The target is a bacterial type II toxin-antitoxin system mRNA interferase toxin of the RelE/StbE family.

Target sequence: MAGYSIFFRKSVEKDLSGIPKKDVMKILGRIKDLENDPRPPGSEKLTGQERYRLRQRKYRIVYTIQDDELTVWIVTIGHGKDVYR

Starting nanobody, numbered sequentially along its chain: QVQLQESGGGLVQAGGSLRLSCTTSGFTFPIKSISWFRQAPGEEREFVGAINTNIDEIDYADSVEGRFTISRDNAKNTFYLQMNSLKTEDTAVYYCARPIFEYVVVYLEASYDVWGQGTQVTVSS

Predicted starting complex, target first:
């Protein structure tokens, strides 16, 4: 069964540091699930980009998928209005 | 099942040194990454430093950089935290922890799924 490896862009650590610990735990759980299914229910491909967006309550997780390499890169995490692309 | 166990804590005078050990057991494969955290009474756990051999990275919190060194033994079952030039502010219970994600270093405790029981370090003036 194919599993995906999760990588974070450098800025993601900063993104998480401003989020309450309880919310971070839930966000990381949502991200962990991408290892098994990088396109889960609720994931949206962003128009005109090879980027995907996933919601966790008021937060949005923007990521990319490289199916050939079985990798997912987390690009940004933030409050809904501040995260796109 | 899988366990991390810290040892080497104790009482030391300011300016002194201690070496903590994090011994791993119960893992099918040697773990390649751990982080050190510490917790003073009434505070949250604070990131101290991490070693991740998957990406050849060793990071330190600003407050300990230059004084603390993380290393790993040849058998790859034990990680070390060498603490030099200790200050009273370093007094805390020290923990080692395994990250949830193998290819990143995250400074937040929520990203770690296996924790040791902790070892007390007390730095006296």
């Amino acid at each position: 069964m194919a599993g995906y490896s999760i990588f974070f862009r450098k800025s993601v650590e900063k993104d998480l540091s401003g989020i309450p610990k309880k919310d971070v735990m839930k966000i990381l759980g949502r991200i962990k699930d991408l290892e098994n299914d990088p396109r889960p229910p609720g994931s949206e491909k962003l128009t005109g980009q090879e980027r995907y967006r996933l919601r966790q309550r008021k937060y949005r997780i923007v990521y990319t998928i490289q199916d050939d390499e079985l990798t997912v890169w987390i690009v940004t995490i933030g409050h809904g209005k501040d995260v796109y692309r | 099942q899988v366990q991390l166990q810290e040892s080497g804590g104790g009482l030391v005078q300011a300016g002194g040194s201690l070496r903590l050990s994090c011994t791993t057991s119960g893992f099918t494969f040697p773990i390649k990454s751990i982080s050190w955290f510490r917790q003073a009474p009434g505070e949250e756990r604070e990131f101290v430093g991490a070693i991740n051999t998957n990406i050849d990275e060793i990071d330190y919190a600003d407050s300990v950089e230059g004084r603390f060194t993380i290393s790993r033994d040849n058998a790859k079952n034990t990680f070390y935290l060498q603490m030099n030039s200790l200050k009273t502010e370093d007094t805390a219970v020290y923990y080692c922890a395994r990250p949830i994600f193998e290819y990143v270093v995250v400074y937040l405790e929520a990203s770690y799924d296996v924790w040791g029981q902790g070892t007390q370090v007390t730095v006296s003036s």

All structures and binding effects here are model predictions, and experiments might show something different.

The first step made the replacement Leu108Thr in the binder's CDR3 loop, where leucine lay against the target's Leu16, Ser17 and Val24. With Leu108Thr, predicted binding weakened, and the starting design remained the current lead. The variant could not be placed reliably on the target. Threonine, shorter and more polar, probably covered this largely hydrophobic patch less well.

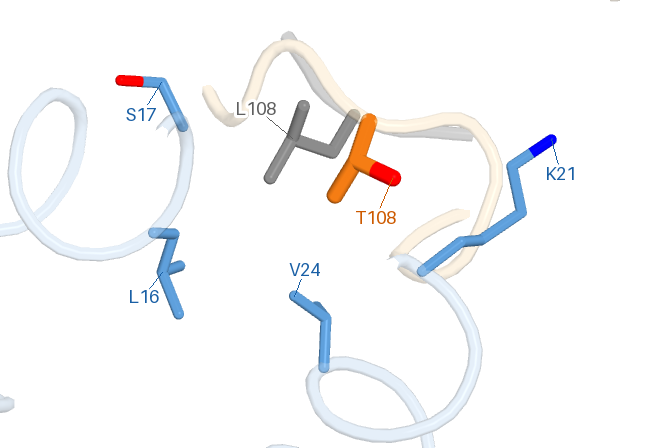
Leu108Thr is shown with target Leu16, Ser17, Lys21 and Val24, with the old side chain in gray, the new one in orange and target residues in blue. Dashes in these pictures mark polar contacts in a single prediction; some don't hold up in repeat predictions, and the text doesn't count them.

The next step tried Ser111Ile, at a CDR3 serine that only grazed target Leu28. The predicted verdict on this variant was detrimental. No dependable pose emerged, so the cause was unclear, although isoleucine branches close to the backbone and may have fitted the loop poorly.

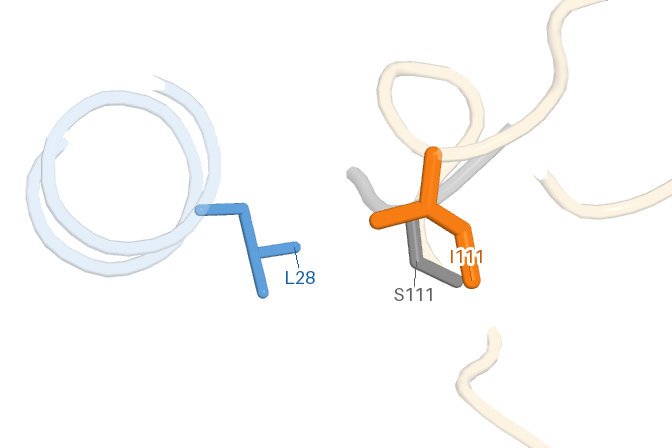
Ser111Ile is shown beside target Leu28.

Phe101Asp changed a CDR3 ring nestled among the target's strand residues Ile6 and Phe8 and helix residues Leu28, Ile31 and Lys32. The variant's computed binding underperformed the current lead, and its position was uncertain. Aspartate likely gave up broad nonpolar contact while bringing a charge that is costly to bury.

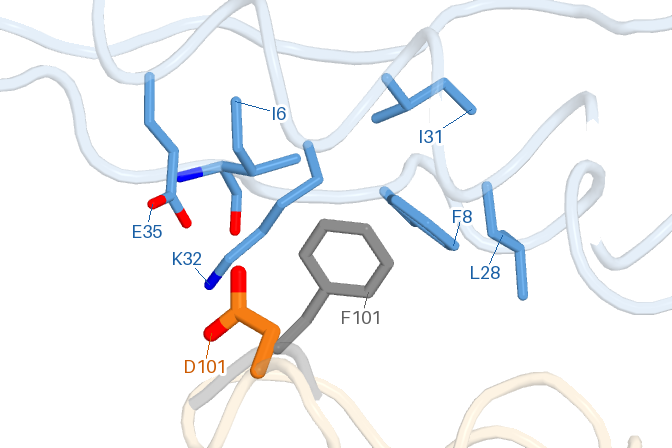
Phe101Asp, laid onto the earlier design's pose, is shown with target Ile6, Phe8, Leu28, Ile31, Lys32 and Glu35.

Tyr103Gly removed a CDR3 side chain that rested on Ser5 and Phe7 of the target's strand. The binder bearing it was predicted to engage the target less tightly than the current lead. Its pose was unresolved, but glycine presumably left Phe7 uncovered and made the loop more flexible.

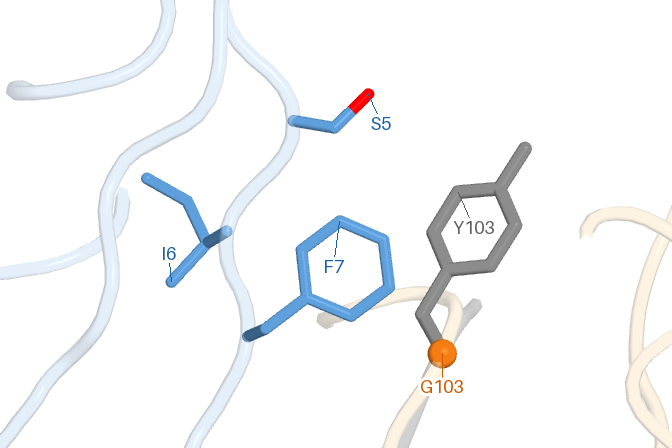
Tyr103Gly is shown with target Ser5, Ile6 and Phe7.

Phe101Tyr added a hydroxyl to the binder ring that contacted target Ile6, Phe8, Leu28, Ile31 and Lys32. According to the prediction, this made the binder worse at holding the target. No trustworthy structure resulted. Taken with the aspartate variant, it suggested that this hydrophobic site had little tolerance for polar groups.

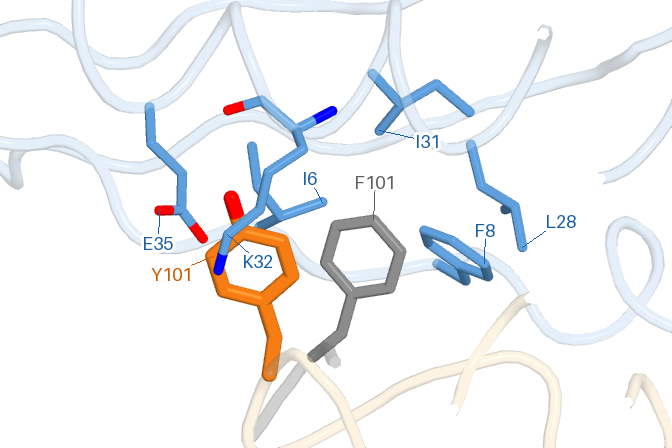
Phe101Tyr, overlaid on the earlier design's pose, appears among target Ile6, Phe8, Leu28, Ile31, Lys32 and Glu35.

Tyr103Asp put a short acidic side chain where the binder's tyrosine met target Ser5 and Phe7. With this replacement, modelled binding weakened. The new contacts could not be assigned, though a carboxylate, which prefers water, was plausibly a poor partner for the face of Phe7.

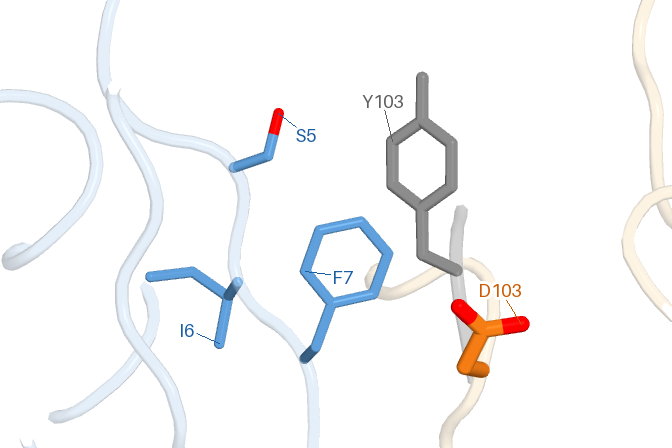
Tyr103Asp is shown beside target Ser5, Ile6 and Phe7.

Leu108Trp/Glu109Tyr changed two CDR3 neighbors. The leucine had touched target Leu16, Ser17 and Val24, while the glutamate formed a salt bridge with target Lys21. The pair was computed to be detrimental and gave no reliable pose. Tyrosine cannot make that salt bridge, and tryptophan may have been too bulky, but the step did not separate their effects.

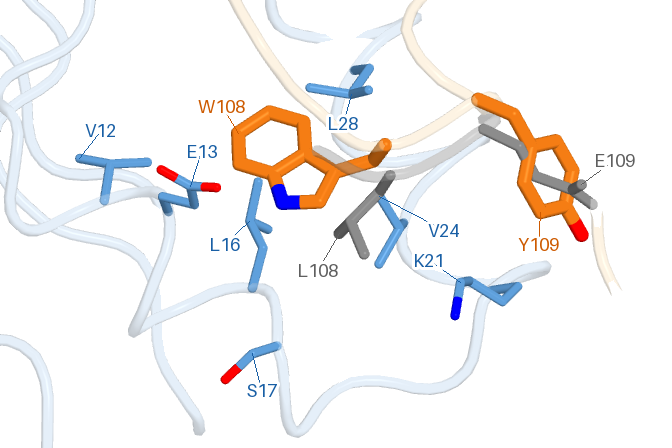
Leu108Trp/Glu109Tyr is shown with target residues including Glu13, Leu16, Ser17, Lys21 and Val24.

Leu108Thr/Ala110Thr altered the same leucine along with a CDR3 alanine that sat against target Val24 and Met25. This variant's predicted binding fell short of the current lead, and its placement was uncertain. Leu108Thr had already been unfavorable alone, so the result said little about threonine at position 110.

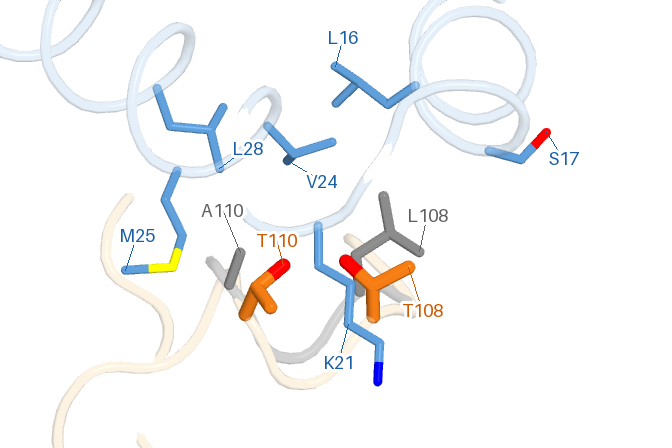
Leu108Thr/Ala110Thr is shown with target Leu16, Ser17, Lys21, Val24, Met25 and Leu28.

Tyr103Asn exchanged the binder ring lying on target Ser5 and Phe7 for a neutral amide. The binder bearing it was expected to engage the target about as tightly as the current lead, which was kept. Asparagine lost the Ser5 contact but still leaned on Phe7. Set beside glycine and aspartate, this suggested that an uncharged side chain reaching Phe7 could serve here without being aromatic.

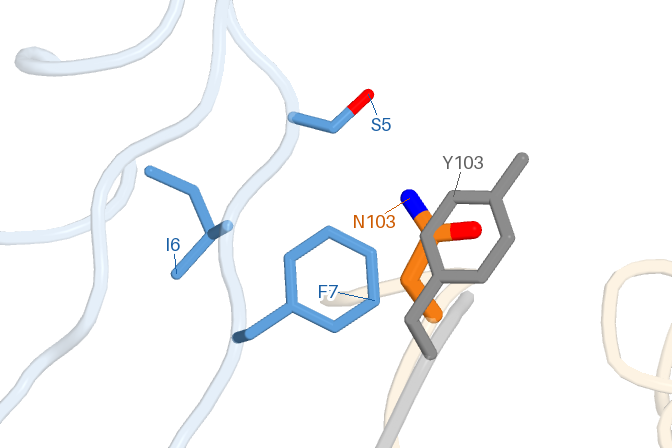
Tyr103Asn is shown with target Ser5, Ile6 and Phe7.

Val106Ala trimmed a CDR3 valine that pressed against target Phe8. According to the prediction, it made the binder far better at holding the target, and the variant became the current lead. Alanine no longer reached Phe8 and merely brushed target Glu13, so its own contacts did not explain the gain. Removing a branched side chain may have relieved crowding and let the loop settle better.

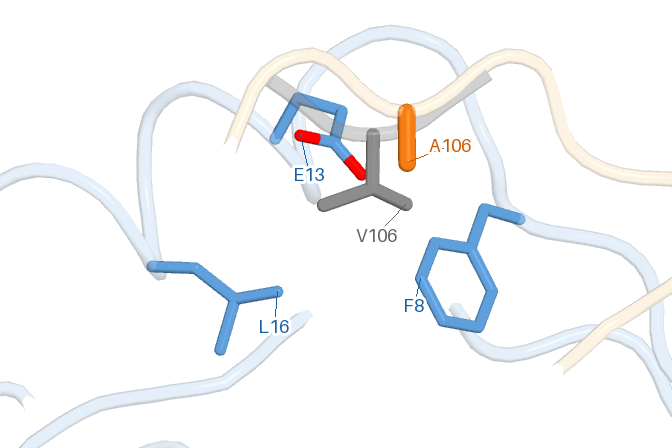
Val106Ala is shown with target Phe8, Glu13 and Leu16.

With Ala106 carried forward, the next step tried Tyr103Ser/Val104Thr. The tyrosine contacted target Ser5 and Phe7, and the adjacent CDR3 valine contacted Phe7 and Phe8. With this pair, predicted binding weakened sharply. Serine still touched Phe7 and formed a hydrogen bond to the backbone of target Ile6, while threonine retained only Phe8. The new bond apparently did not repay the lost nonpolar coverage of the strand, though neither replacement could be blamed individually.

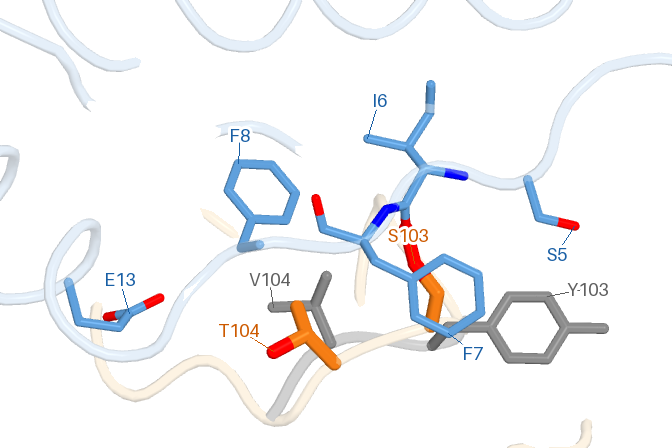
Tyr103Ser/Val104Thr is shown with target Ser5, Ile6, Phe7, Phe8 and Glu13.

Tyr103Gly was then tried in the Ala106 background, again removing the ring from target Ser5 and Phe7. The computed verdict was strongly detrimental, and no convincing pose was found. The improved loop evidently still depended on a side chain at position 103, whether for contact or for stiffness.

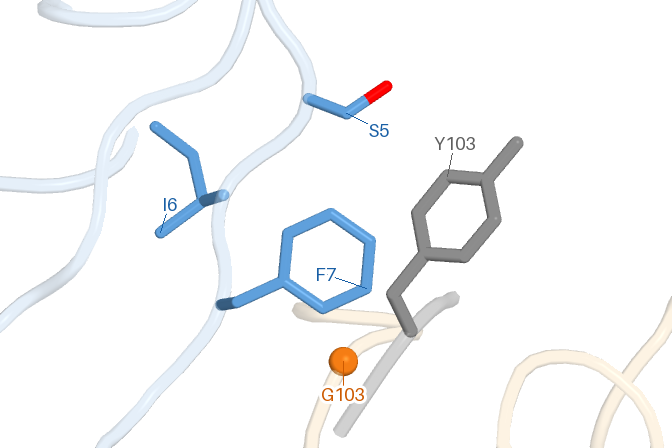
Tyr103Gly is shown next to target Ser5, Ile6 and Phe7.

Ala106Gly took the methyl group from a binder residue that only skimmed target Glu13. The variant's modelled binding underperformed the current lead by a wide margin. Glycine made the same faint contact, so the contacts offered no explanation. Alanine may have struck a balance, being less bulky than valine while restraining the backbone more than glycine.

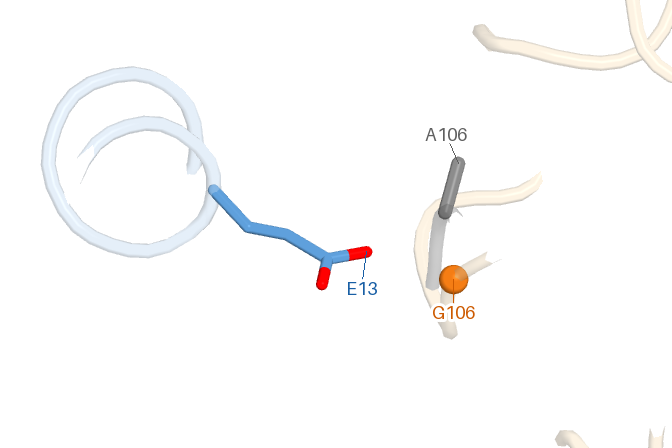
Ala106Gly is shown beside target Glu13.

Tyr103Gly/Leu108Asn changed the tyrosine on target Ser5 and Phe7 together with the leucine, which in the current lead rested on target Leu16. The binder bearing both was predicted to engage the target far less tightly and could not be positioned with confidence. Tyr103Gly alone had caused a large loss, so any added cost of a polar residue beside Leu16 remained unknown.

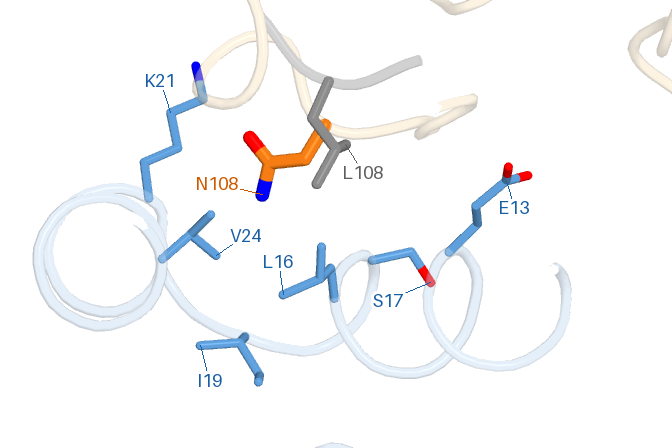
The Leu108Asn replacement is shown with target Glu13, Leu16, Ser17, Ile19, Lys21 and Val24.

Ile100Arg changed a CDR3 residue that lay along target Lys32 and hydrogen-bonded to it through the binder's backbone. According to the prediction, it left the binder far worse at holding the target. The pose was uncertain, but placing a positive charge next to a lysine probably traded favorable packing for repulsion.

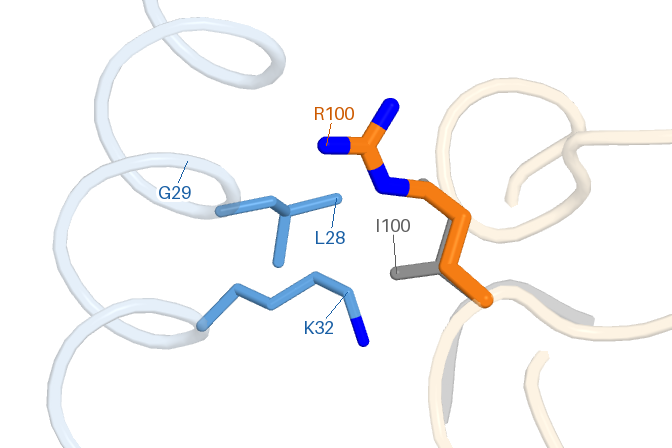
Ile100Arg is shown with target Leu28, Gly29 and Lys32.

Tyr103Leu/Ala106Tyr replaced the ring on target Ser5 and Phe7 and enlarged the alanine that lightly touched target Glu13. With these replacements, computed binding fell steeply, and no dependable structure emerged. Crowding by tyrosine would fit the earlier preference for alanine over valine at position 106, but leucine at 103 might also have contributed.

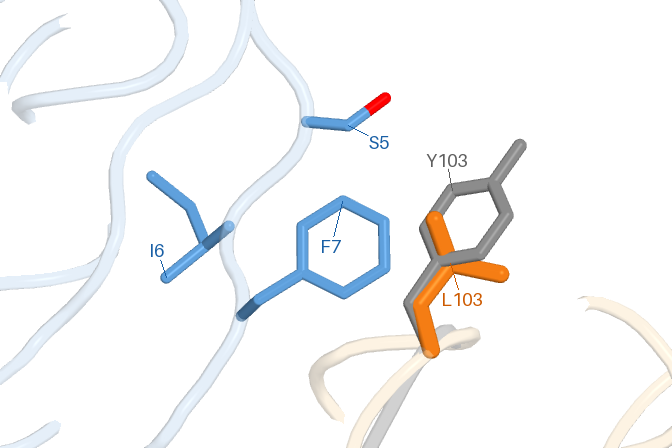
The Tyr103Leu replacement is shown with target Ser5, Ile6 and Phe7.

Tyr107Arg changed a CDR3 tyrosine that leaned on the target's helical Glu13 and made a backbone hydrogen bond to it. The predicted verdict was beneficial, and Arg107 joined Ala106 in the current lead. Arginine kept the backbone bond but lost the packing contact. No salt bridge appeared, so the contacts did not account for the gain, although longer-range attraction to the acidic Glu13 was a possible cause.

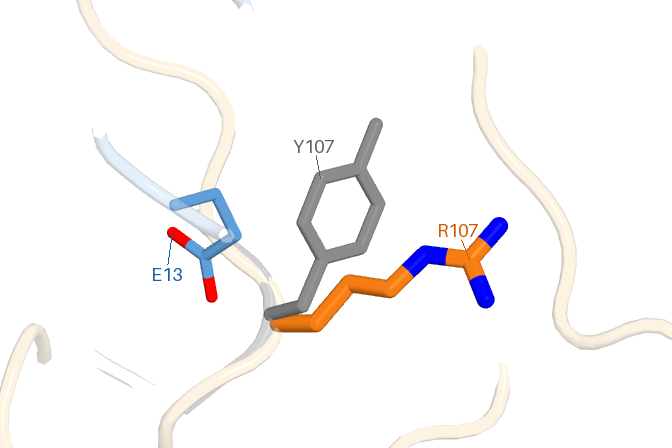
Tyr107Arg is shown beside target Glu13.

Thr53Glu/Ser111Phe combined a CDR2 position that had no lasting target contact with the CDR3 serine at the edge of target Leu28. The variant's predicted binding outperformed the current lead, and both replacements were carried forward. Glu53 likewise made no consistent contact, whereas Phe111 settled against target Phe8, Leu16 and Leu28. A flat ring may have filled this hydrophobic patch in a way that the shorter, branched isoleucine could not. That was a plausible source of the gain, but neither replacement was tested alone.

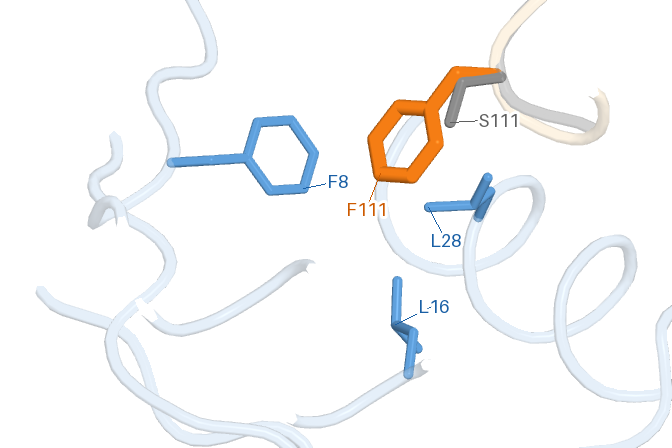
The Ser111Phe replacement is shown with target Phe8, Leu16 and Leu28.

Phe101Met/Phe111Met exchanged two binder rings for flexible nonpolar chains. Phe101 had contacted target Ile6, Phe8, Leu28, Ile31 and Lys32, and Phe111 had contacted Phe8, Leu16 and Leu28. The binder bearing both methionines was predicted to engage the target far less tightly than the current lead. Met111 kept the same partners, but Met101 retained only Ile6 and Phe8. Elsewhere, binder Ile100 stopped packing against target Lys32, while binder Leu108 and Ala110 picked up target Ser17 and Lys21, respectively. The loop seemed to have lost its grip on the helix around Lys32, although the two replacements could not be judged separately.

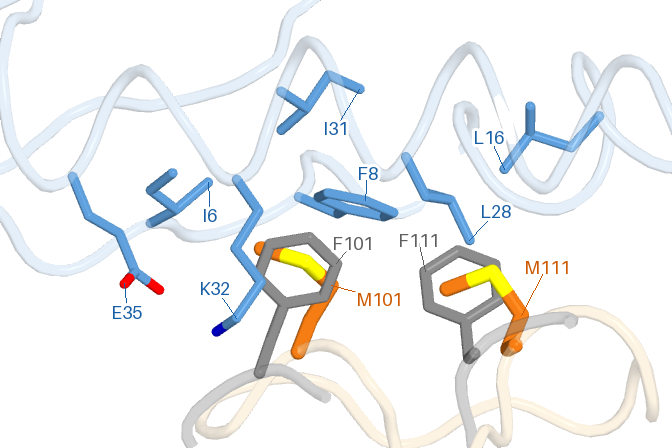
Phe101Met/Phe111Met is shown with target Ile6, Phe8, Leu16, Leu28, Ile31, Lys32 and Glu35.

The best design overall carried Thr53Glu/Val106Ala/Tyr107Arg/Ser111Phe. It was predicted to bind far better than the starting nanobody, and its interface was modelled with confidence.

Final sequence: QVQLQESGGGLVQAGGSLRLSCTTSGFTFPIKSISWFRQAPGEEREFVGAINENIDEIDYADSVEGRFTISRDNAKNTFYLQMNSLKTEDTAVYYCARPIFEYVVARLEAFYDVWGQGTQVTVSS

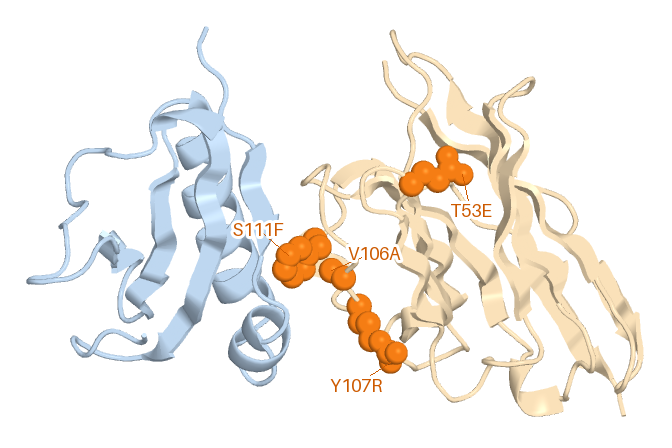
The whole final complex is shown with the target in pale blue, the binder in pale orange and the side chains of Thr53Glu/Val106Ala/Tyr107Arg/Ser111Phe as orange spheres.

Against this target, the predictions favored a CDR3 that covered the hydrophobic surface between the strand and the helices. Phenylalanine at binder position 101 spanned target Ile6, Phe8, Leu28, Ile31 and Lys32, and another at 111 reached Phe8, Leu16 and Leu28. Around them, the best design kept nonpolar side chains, with binder Ile100 on target Lys32, Val104 on Phe8, Leu108 on Leu16 and Ala110 on Val24. Position 103 did best with tyrosine against target Phe7, matched by asparagine in the starting background, and position 106 did best with alanine. Charges were complementary, with binder Glu109 paired with target Lys21 and binder Arg107 near target Glu13. Backbone hydrogen bonds tied positions 107 and 108 to Glu13, and position 100 to Lys32.

The predictions disfavored polar groups at 101, arginine at 100, glycine at 103 or 106, aspartate at 103, threonine at 108 and isoleucine at 111. On the less specific evidence of paired replacements, they also argued against small polar residues at both 103 and 104, leucine at 103 with tyrosine at 106, large aromatics at both 108 and 109, and methionines in place of the two central rings.